The starting design was a nanobody (VHH) modelled against mitochondrial cardiolipin hydrolase from Panheteroptera, or possibly a single domain of that protein.

Target sequence: MCYKVDCPYRKLRYLLDILDSCEQTLDVCIHLLTSVEIANSIVGAHKRGARVRVICDNEMSTNKGSQVRYIYENGVEVRIPLLNYHMHSKIAIVDGKKVMTGSVNWTVQGMYGNWDNLVVTSQKDIVQDAMDTFNYIWDDPLTSKFL

Starting nanobody: QVQLVESGGGLVQAGGSLRLSCAVSGRTSGIGAMGWFRQAPGKEREFVAGISRSGRISYVADSAKGRFTISRDNAKNSVYLQMDSLKPEDTALYYCAARVFFFGLYRLDESEIDYWGQGTQVTVSS

Predicted structure:
């Protein structure tokens, strides 16, 4: 990874640093994930003993290049909403205290192309709303375990 | 299937108040953010207000900021729009809208709405 100011990997490094900072819990809801680096950070949190939960879009979870199978096979709990809608969320909740979100899919193209909005906040109302929403979807009867 | 049913519309004098209600029925599983859009005669439908699943985060369009308040009662599966200081330009058909599995966006995009109500008419006379 390059750490220079004008490096094309700067957005990816920042995202990875936040995920790698996870100590207790990591809750991820993502539309499409093909980045091996992001997948490894998610698995790494699990291997460090954090409770890691991943919700992924039903159709995108089996998309070519998706890392969801890899994450699941490394012991991370993965669930898929079975409603007739695409899940377009791009969010991570770190330790129930920090929310990371943005308009960019967690893909190789998204990380190297447009330097779009990546928002990180610890504002209590925003974090609590994200946690409530994640748990609501996670516990929904139509959110199925990944197999 | 999810159904959204609006009520509370009607005729009111400028400066008056109305409270719109949107009842959610059917399979409510997965319903996240909800909000209100409106369509005045001859105009495109526009966002009015939105509220997150938890009710903690809400947004009101600039044209209604300070006059309209959105709230939510998940125990009753209902969303409310309190409209104060009404103006003739608020005259429109008001639609309830719902989005499934929606995080953290502060404004609902019309193209991403999963369920629409049939609308309730609000008419503000001068």
């Amino acid at each position: 990874m390059c750490y220079k100011v004008d490096c094309p990997y700067r957005k990816l490094r920042y995202l990875l640093d936040i995920l790698d900072s996870c100590e207790q819990t990591l809750d991820v809801c993502i539309h499409l994930l093909t980045s091996v680096e992001i997948a490894n950070s998610i698995v790494g949190a699990h291997k460090r003993g954090a409770r890691v939960r991943v919700i992924c879009d039903n159709e995108m979870s089996t998309n070519k290049g998706s890392q969801v199978r890899y994450i699941y096979e490394n012991g991370v709990e993965v669930r898929i909403p079975l409603l007739n809608y695409h899940m377009h969320s791009k969010i991570a909740i770190v330790d129930g205290k920090k929310v990371m979100t943005g308009s960019v899919n967690w893909t190789v193209q998204g990380m190297y192309g447009n330097w779009d909005n990546l928002v990180v906040t610890s504002q209590k109302d925003i974090v609590q709303d994200a946690m409530d929403t994640f748990n609501y979807i996670w516990d929904d009867p139509l959110t199925s375990k990944f197999l | 299937q999810v159904q959204l049913v609006e009520s509370g519309g009607g005729l009111v004098q400028a400066g008056g108040s109305l409270r719109l209600s949107c009842a959610v029925s059917g399979r409510t599983s997965g319903i996240g953010a909800m909000g209100w859009f409106r369509q005045a005669p001859g105009k495109e439908r526009e966002f009015v207000a939105g509220i997150s699943r938890s009710g903690r985060i809400s947004y009101v369009a600039d044209s209604a900021k300070g006059r309209f308040t959105i709230s939510r009662d998940n125990a009753k599966n209902s969303v409310y729009l309190q409209m104060d200081s009404l103006k003739p330009e608020d005259t429109a058909l008001y639609y309830c809208a719902a989005r499934v599995f929606f995080f953290g966006l502060y404004r609902l995009d019309e193209s991403e709405i999963d369920y629409w109500g049939q609308g309730t008419q609000v008419t503000v006379s001068s």

All structures, and all verdicts on whether a change strengthened, weakened or maintained binding, came from computation rather than experiment. Residues are numbered sequentially along each chain, not by an antibody scheme.

All three binding loops met the target. In CDR1, the backbones of Thr28 and Gly30 hydrogen-bonded to target Tyr136, and Ser29 to target Asp140. CDR2 lay along an acidic helical stretch, where Ser52 and Ser54 hydrogen-bonded to target Asp129, Arg56 formed a salt bridge with target Asp132, Arg53 leaned on target Tyr136, and Ile57 covered target Asp125, Ile126 and Asp129. In CDR3, Val100 rested on target Tyr85, and Phe101 on target Pro81, Leu83, Met87 and Ile137. Binder Phe103 reached into a largely hydrophobic pocket lined by target Cys29, Ser89, Ile91, Ala130, Thr133, Phe134 and Ile137.

## Round 1: R56L/F101Y

R56L/F101Y made predicted binding far weaker, and the starting design remained the parent sequence. The variant could not be placed reliably, so its contacts were unknown. Leucine could not have kept the salt bridge to target Asp132, and tyrosine added a hydroxyl to a ring that had sat among nonpolar side chains. Either change might have been responsible.

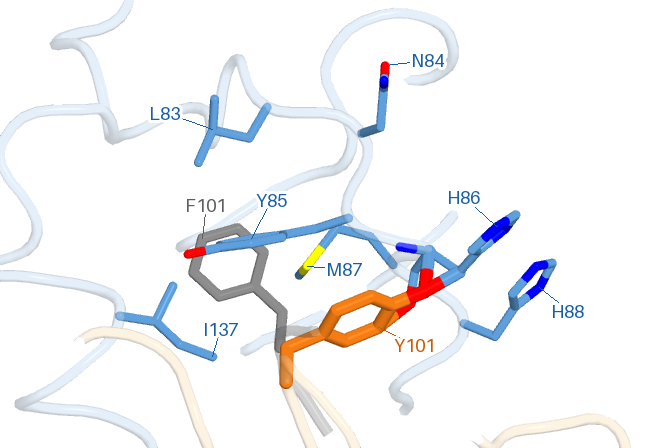
F101Y is shown with the old side chain in gray, the new one in orange, and target residues including Leu83, Tyr85, Met87 and Ile137 in blue. Here and below, any dashes link polar atoms that lie close in one sampled model; the text counts only contacts that most of the models share.

## Round 2: I57K/D114Y

With I57K/D114Y, predicted binding was much weaker, and the pair was dropped. No dependable model of the complex emerged. Lysine might seem suited to target Asp125 and Asp129, but it replaced a branched hydrophobic side chain that also lay against target Ile126. Binder Asp114 had no consistent target contact, though replacing it could have disturbed the base of CDR3.

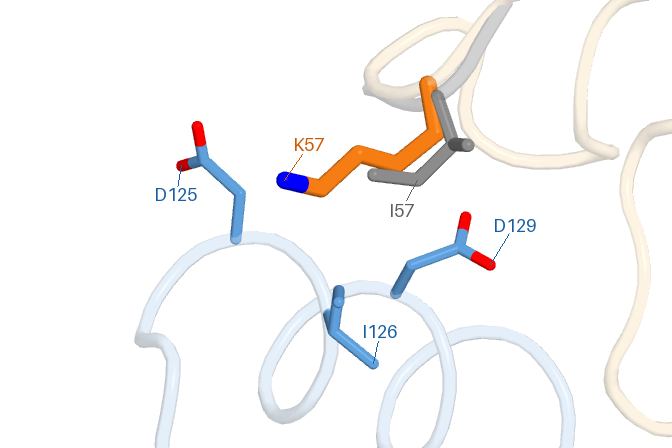
I57K is laid onto the earlier design's pose beside target Asp125, Ile126 and Asp129.

## Round 3: R53L

R53L strengthened predicted binding and entered the parent sequence. Arginine had rested against target Tyr136, and leucine kept that contact while also reaching target Thr133. A compact nonpolar side chain probably fitted this uncharged patch of the helix better than a long, charged one, despite the acidic residues nearby.

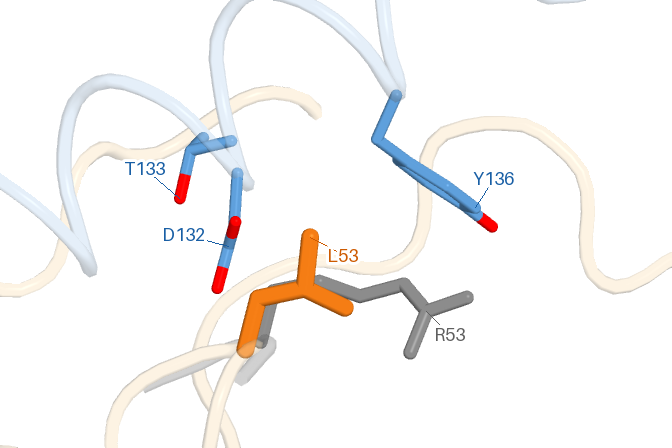
R53L appears with target Asp132, Thr133 and Tyr136.

## Round 4: S29L/F101K

S29L/F101K gave stronger predicted binding, and both changes were carried forward. Binder position 29 traded its hydrogen bond to target Asp140 for packing against target Pro81, Leu83, Asp140 and Leu142. Lys101 made no lasting contact, whereas Phe101 had covered target Pro81, Leu83 and Ile137.

The nanobody also shifted. Its Arg27 gained hydrogen bonds to target Asn84 and the backbone of target Leu82, and its Gly30 backbone bonded to target Tyr85 instead of Asp140, its partner in the parent sequence. Binder Thr28 lost its bond to target Tyr136, and Phe103 lost touch with target Phe134. Leu29 seemed to take over part of the hydrophobic patch that Phe101 had vacated, but neither change could be credited alone.

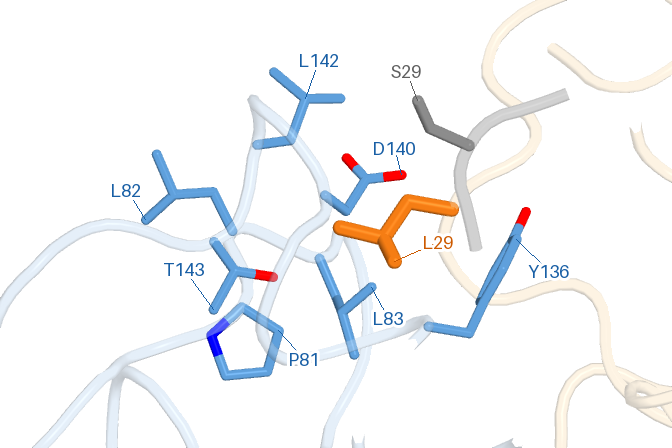
S29L is shown among target Pro81, Leu83, Tyr136, Asp140 and Leu142.

## Round 5: K101S/Y106F

Predicted binding was essentially unchanged by K101S/Y106F, so the parent sequence stood. Neither lysine nor serine at binder position 101 engaged the target consistently. Binder Tyr106 had only grazed target Ile126, and phenylalanine made no regular contact, so there was apparently little to lose at either site.

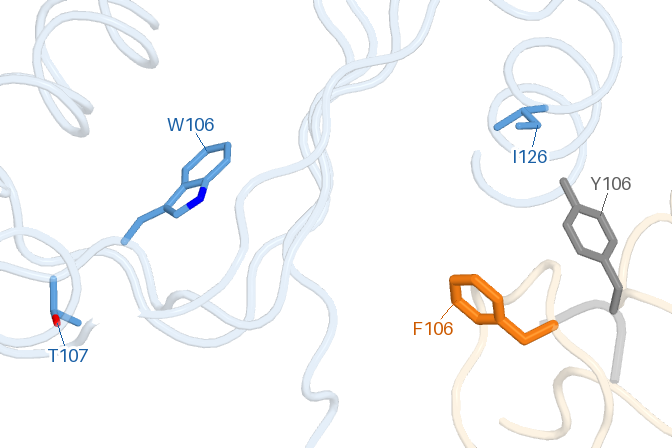
Y106F is drawn with target Trp106, Thr107 and Ile126.

## Round 6: L105S

L105S left predicted binding far weaker and was not kept. Binder Leu105 had no stable target contact, while serine touched and hydrogen-bonded to target Thr107. Binder Leu53 and Phe102 both picked up target Thr133, and Phe102 also met target Cys29, but binder Arg27 lost its hold on target Leu82, Asn84 and Leu142.

These exchanges did not clearly explain so large a loss. Leucine may have supported the shape of CDR3 through hydrophobic packing within the nanobody, which a small polar residue could not supply.

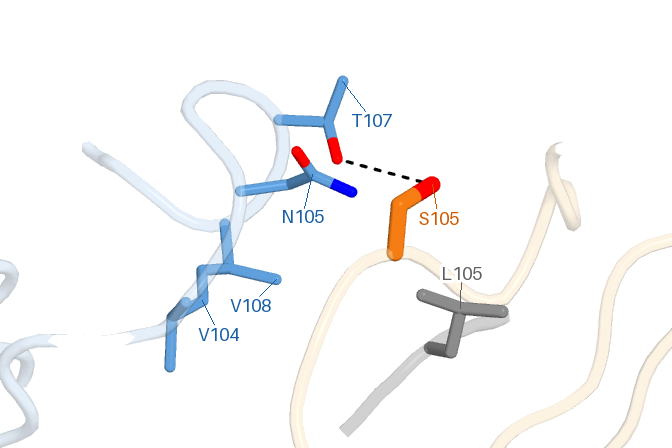
L105S appears beside target Val104, Asn105, Thr107 and Val108.

## Round 7: R27L/Y106F

After R27L/Y106F, predicted binding stayed about level, and neither change was adopted. Binder Leu27 simply rested on target Asn84, giving up arginine's hydrogen bonds to target Leu82 and Asn84 and its contact with Leu142. Binder Phe106 again found no regular partner. The Arg27 hydrogen bonds therefore looked dispensable, which made their loss an unlikely sole cause of the round 6 result.

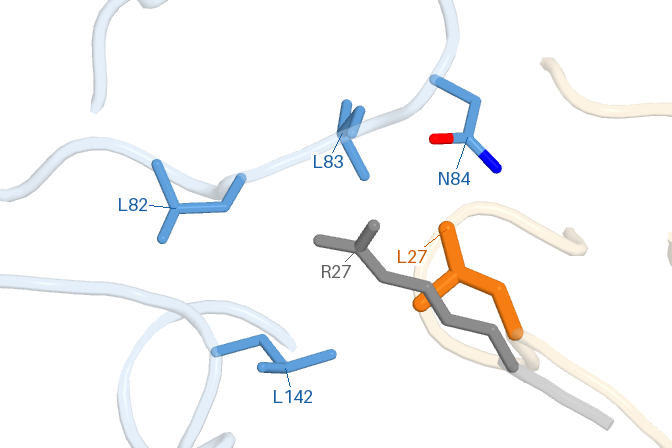
R27L is shown with target Leu82, Leu83, Asn84 and Leu142.

## Round 8: F102V

F102V weakened predicted binding and was discarded. In the parent sequence, Phe102 lay against target Leu83, Met87 and Ile137, whereas valine reached target Thr133 and Ile137. Elsewhere, binder Leu29 gained target Ile137 and Phe103 regained target Phe134, while Ser54 slipped off target Asp132. Valine's short, branched side chain may have filled this space less well than a flat ring.

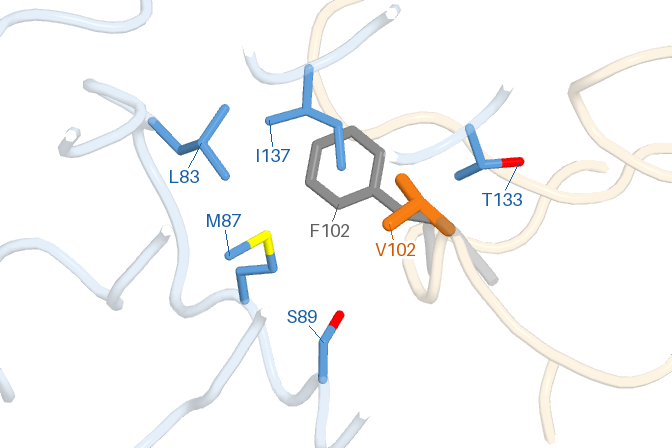
F102V is drawn among target Leu83, Met87, Ser89, Thr133 and Ile137.

## Round 9: R107K

Predicted binding became far weaker with R107K, and arginine stayed. Binder Arg107 had no persistent target contact, and the variant had no trustworthy placement, so contacts offered no explanation. Since lysine preserved the charge, arginine's shape or hydrogen bonding may have mattered within the nanobody.

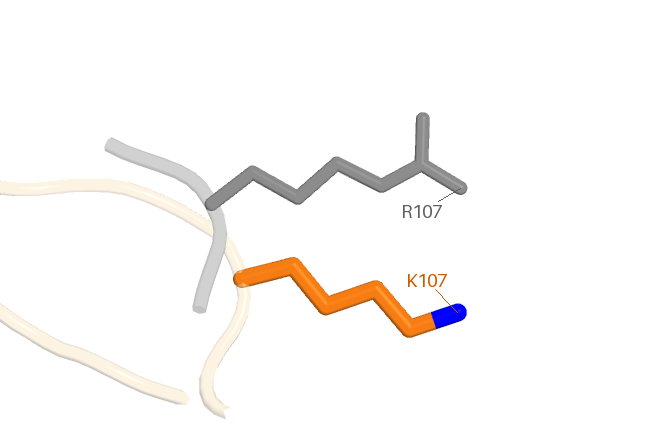
R107K is shown with no target residue near enough to draw.

## Round 10: F102H/L105V

F102H/L105V produced stronger predicted binding and became the new parent sequence. Binder His102 kept phenylalanine's contact with target Ile137 but not those with Leu83 and Met87. Val105, like the leucine before it, had no settled target contact. Binder Leu29 gained target Ile137, and Phe103 recovered target Phe134.

The same gains had accompanied F102V, so they could not explain the improvement by themselves. Histidine retained a flat ring and valine kept position 105 hydrophobic, properties lost in rounds 8 and 6 respectively. Which change helped remained unresolved.

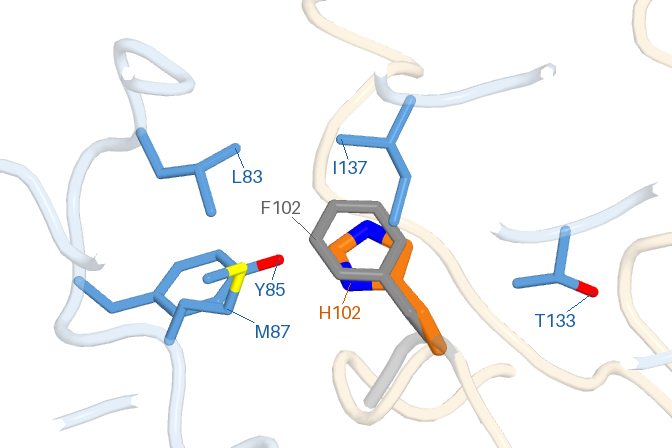
F102H appears with target Leu83, Tyr85, Met87, Thr133 and Ile137.

## Round 11: I31V/L108I

I31V/L108I sharply weakened predicted binding and was set aside. Binder Ile31 had only brushed target Tyr85, and Val31, Leu108 and Ile108 all lacked consistent target contacts. Nevertheless, the nanobody moved. Its Lys101 settled against target Tyr85, Val100 lost its backbone hydrogen bond to that tyrosine, His102 left target Ile137, and Phe103 left target Ser89. One or both changes may have altered the internal packing that positioned the loops.

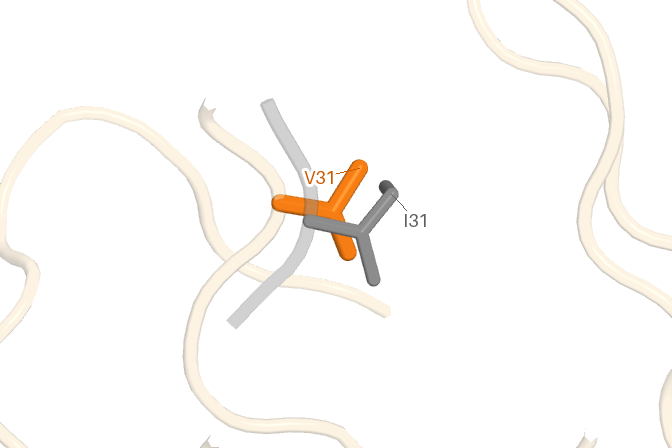
I31V is drawn without target residues, as none lay close enough.

## Round 12: V100T/F103I

Much weaker predicted binding followed V100T/F103I, and the parent sequence was retained. The variant's position on the target was uncertain. Isoleucine probably could not fill the pocket that Phe103 had occupied between target Cys29, Ile91 and Phe134. Threonine also added polarity where Val100 had rested on target Tyr85, so the loss could not be assigned to the pocket alone.

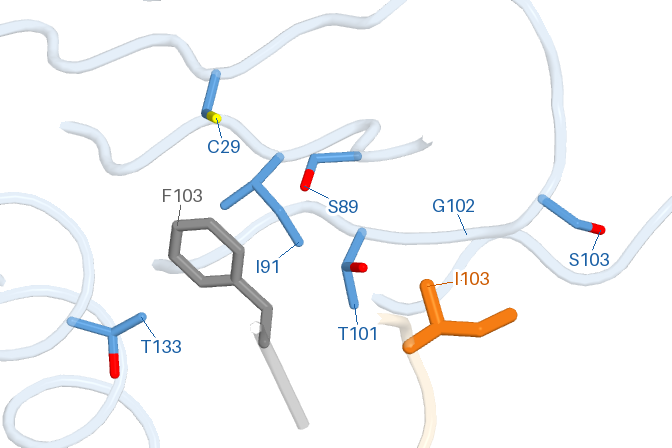
F103I is laid onto the earlier design's pose, with target residues including Cys29, Ser89, Ile91 and Thr133.

## Round 13: L29Y/I31V

For L29Y/I31V, predicted binding was far weaker, and neither change was kept. Binder Tyr29 still touched target Leu83, Asp140 and Leu142, but exchanged Pro81 and Ile137 for Tyr85. Val31 lacked isoleucine's light touch on that target tyrosine. The nanobody shifted, and although its Leu53 gained target Thr133, Gly30 and Val100 lost their backbone hydrogen bonds to target Tyr85, and Val100 its packing there.

Tyrosine may have been too bulky for the leucine site. However, I31V had also accompanied a shift in round 11 and was just as plausible a cause.

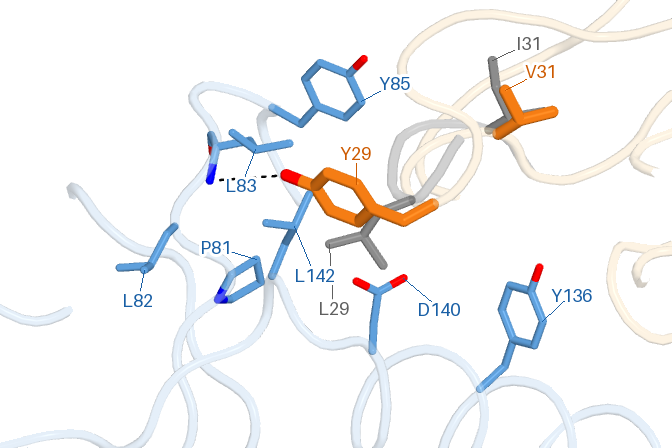
L29Y/I31V is shown with target residues including Pro81, Leu83, Tyr85, Asp140 and Leu142.

## Round 14: Y106F

Y106F alone made no appreciable difference to predicted binding and was not adopted. Neither ring held a regular target contact, suggesting that the hydroxyl mattered little. Binder Val100 lost its backbone hydrogen bond to target Tyr85, so that bond by itself did not seem essential.

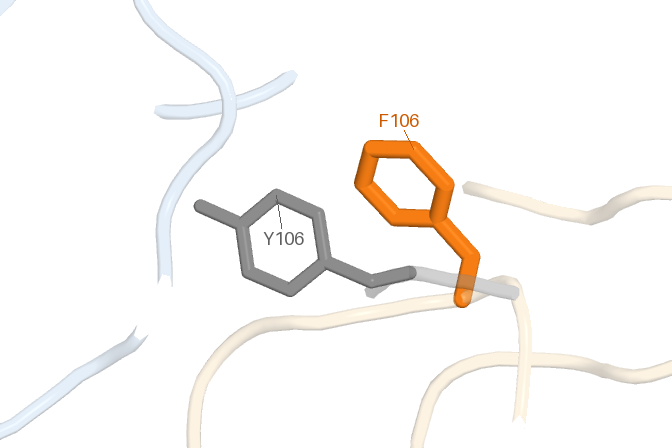
Y106F appears with no target residue within drawing distance.

## Round 15: I31M/S54Y

I31M/S54Y greatly weakened predicted binding and was dropped. No reliable arrangement of the complex was found. Binder Ser54 had hydrogen-bonded to target Asp129 while lying against Asp132, a close fit that tyrosine was unlikely to reproduce. Methionine might also have unsettled CDR1, although Ile31 had made only glancing contact with target Tyr85.

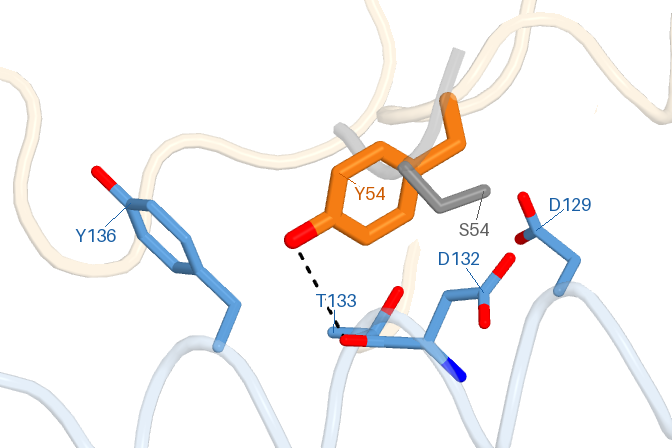
S54Y is drawn beside target Asp129, Asp132, Thr133 and Tyr136.

## Round 16: S52H/V100L

With S52H/V100L, predicted binding was far weaker, leaving the parent sequence in place. The modelled complex was too uncertain to show new contacts. Binder Ser52 had hydrogen-bonded to target Asp129, and Val100 had met target Tyr85 through both packing and a backbone hydrogen bond. Both replacements were larger, so crowding at either site was a possible cause.

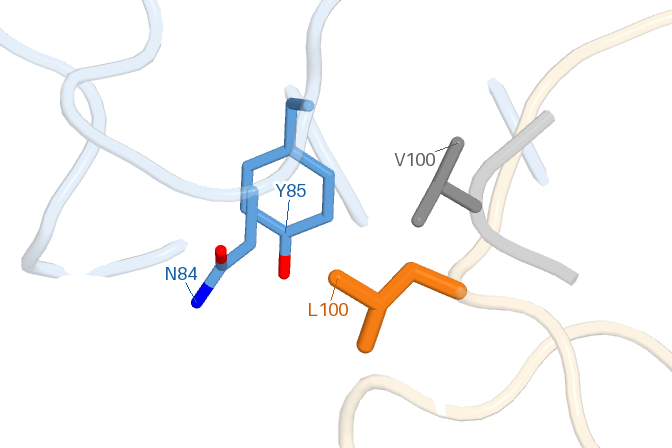
V100L is shown next to target Asn84 and Tyr85.

## The best design and what the target favored

The best design came from round 10 and carried S29L/R53L/F101K/F102H/L105V. Its predicted binding was far stronger than that of the starting design, and its interface was modelled with moderate confidence.

Final nanobody: QVQLVESGGGLVQAGGSLRLSCAVSGRTLGIGAMGWFRQAPGKEREFVAGISLSGRISYVADSAKGRFTISRDNAKNSVYLQMDSLKPEDTALYYCAARVKHFGVYRLDESEIDYWGQGTQVTVSS

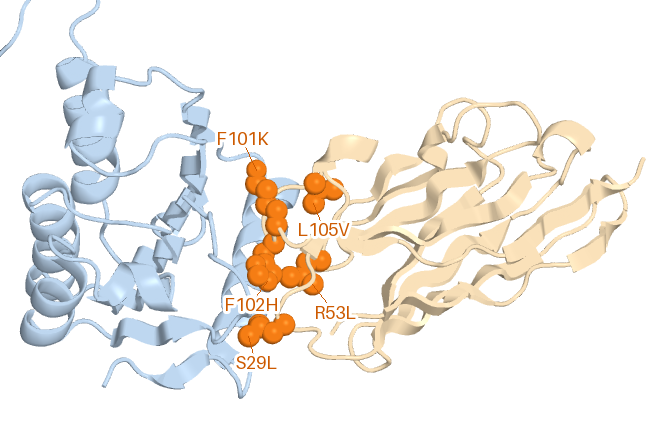
The whole final complex is shown with the target in pale blue, the binder in pale orange, and side chains that differ from the start as orange spheres.

The predictions favored hydrophobic contacts around a set of polar ones on the acidic helix. Binder Phe103 filled the pocket near target Ile91 and Phe134, Leu29 covered the patch around target Pro81, Leu83 and Leu142, and Leu53 lay on target Tyr136. Of these, only Leu53 was tested in isolation. Small hydrogen-bonding side chains at binder positions 52 and 54 served target Asp129, with Arg56 paired to target Asp132 and Ile57 against target Ile126. Binder Val100 and the Gly30 backbone held target Tyr85, and a ring at position 102 seemed preferable to valine beside target Ile137.

The predictions argued against serine at binder position 105 and lysine at 107, even though the original residues had no regular target contact. Less certainly, because the changes came in pairs, they discouraged enlarging binder Ser52 or Ser54, putting tyrosine at 29, or replacing Ile31, Arg56, Ile57, Val100, Phe103 or Leu108. Binder positions 27 and 106, and 101 once Leu29 was present, appeared the most tolerant of change.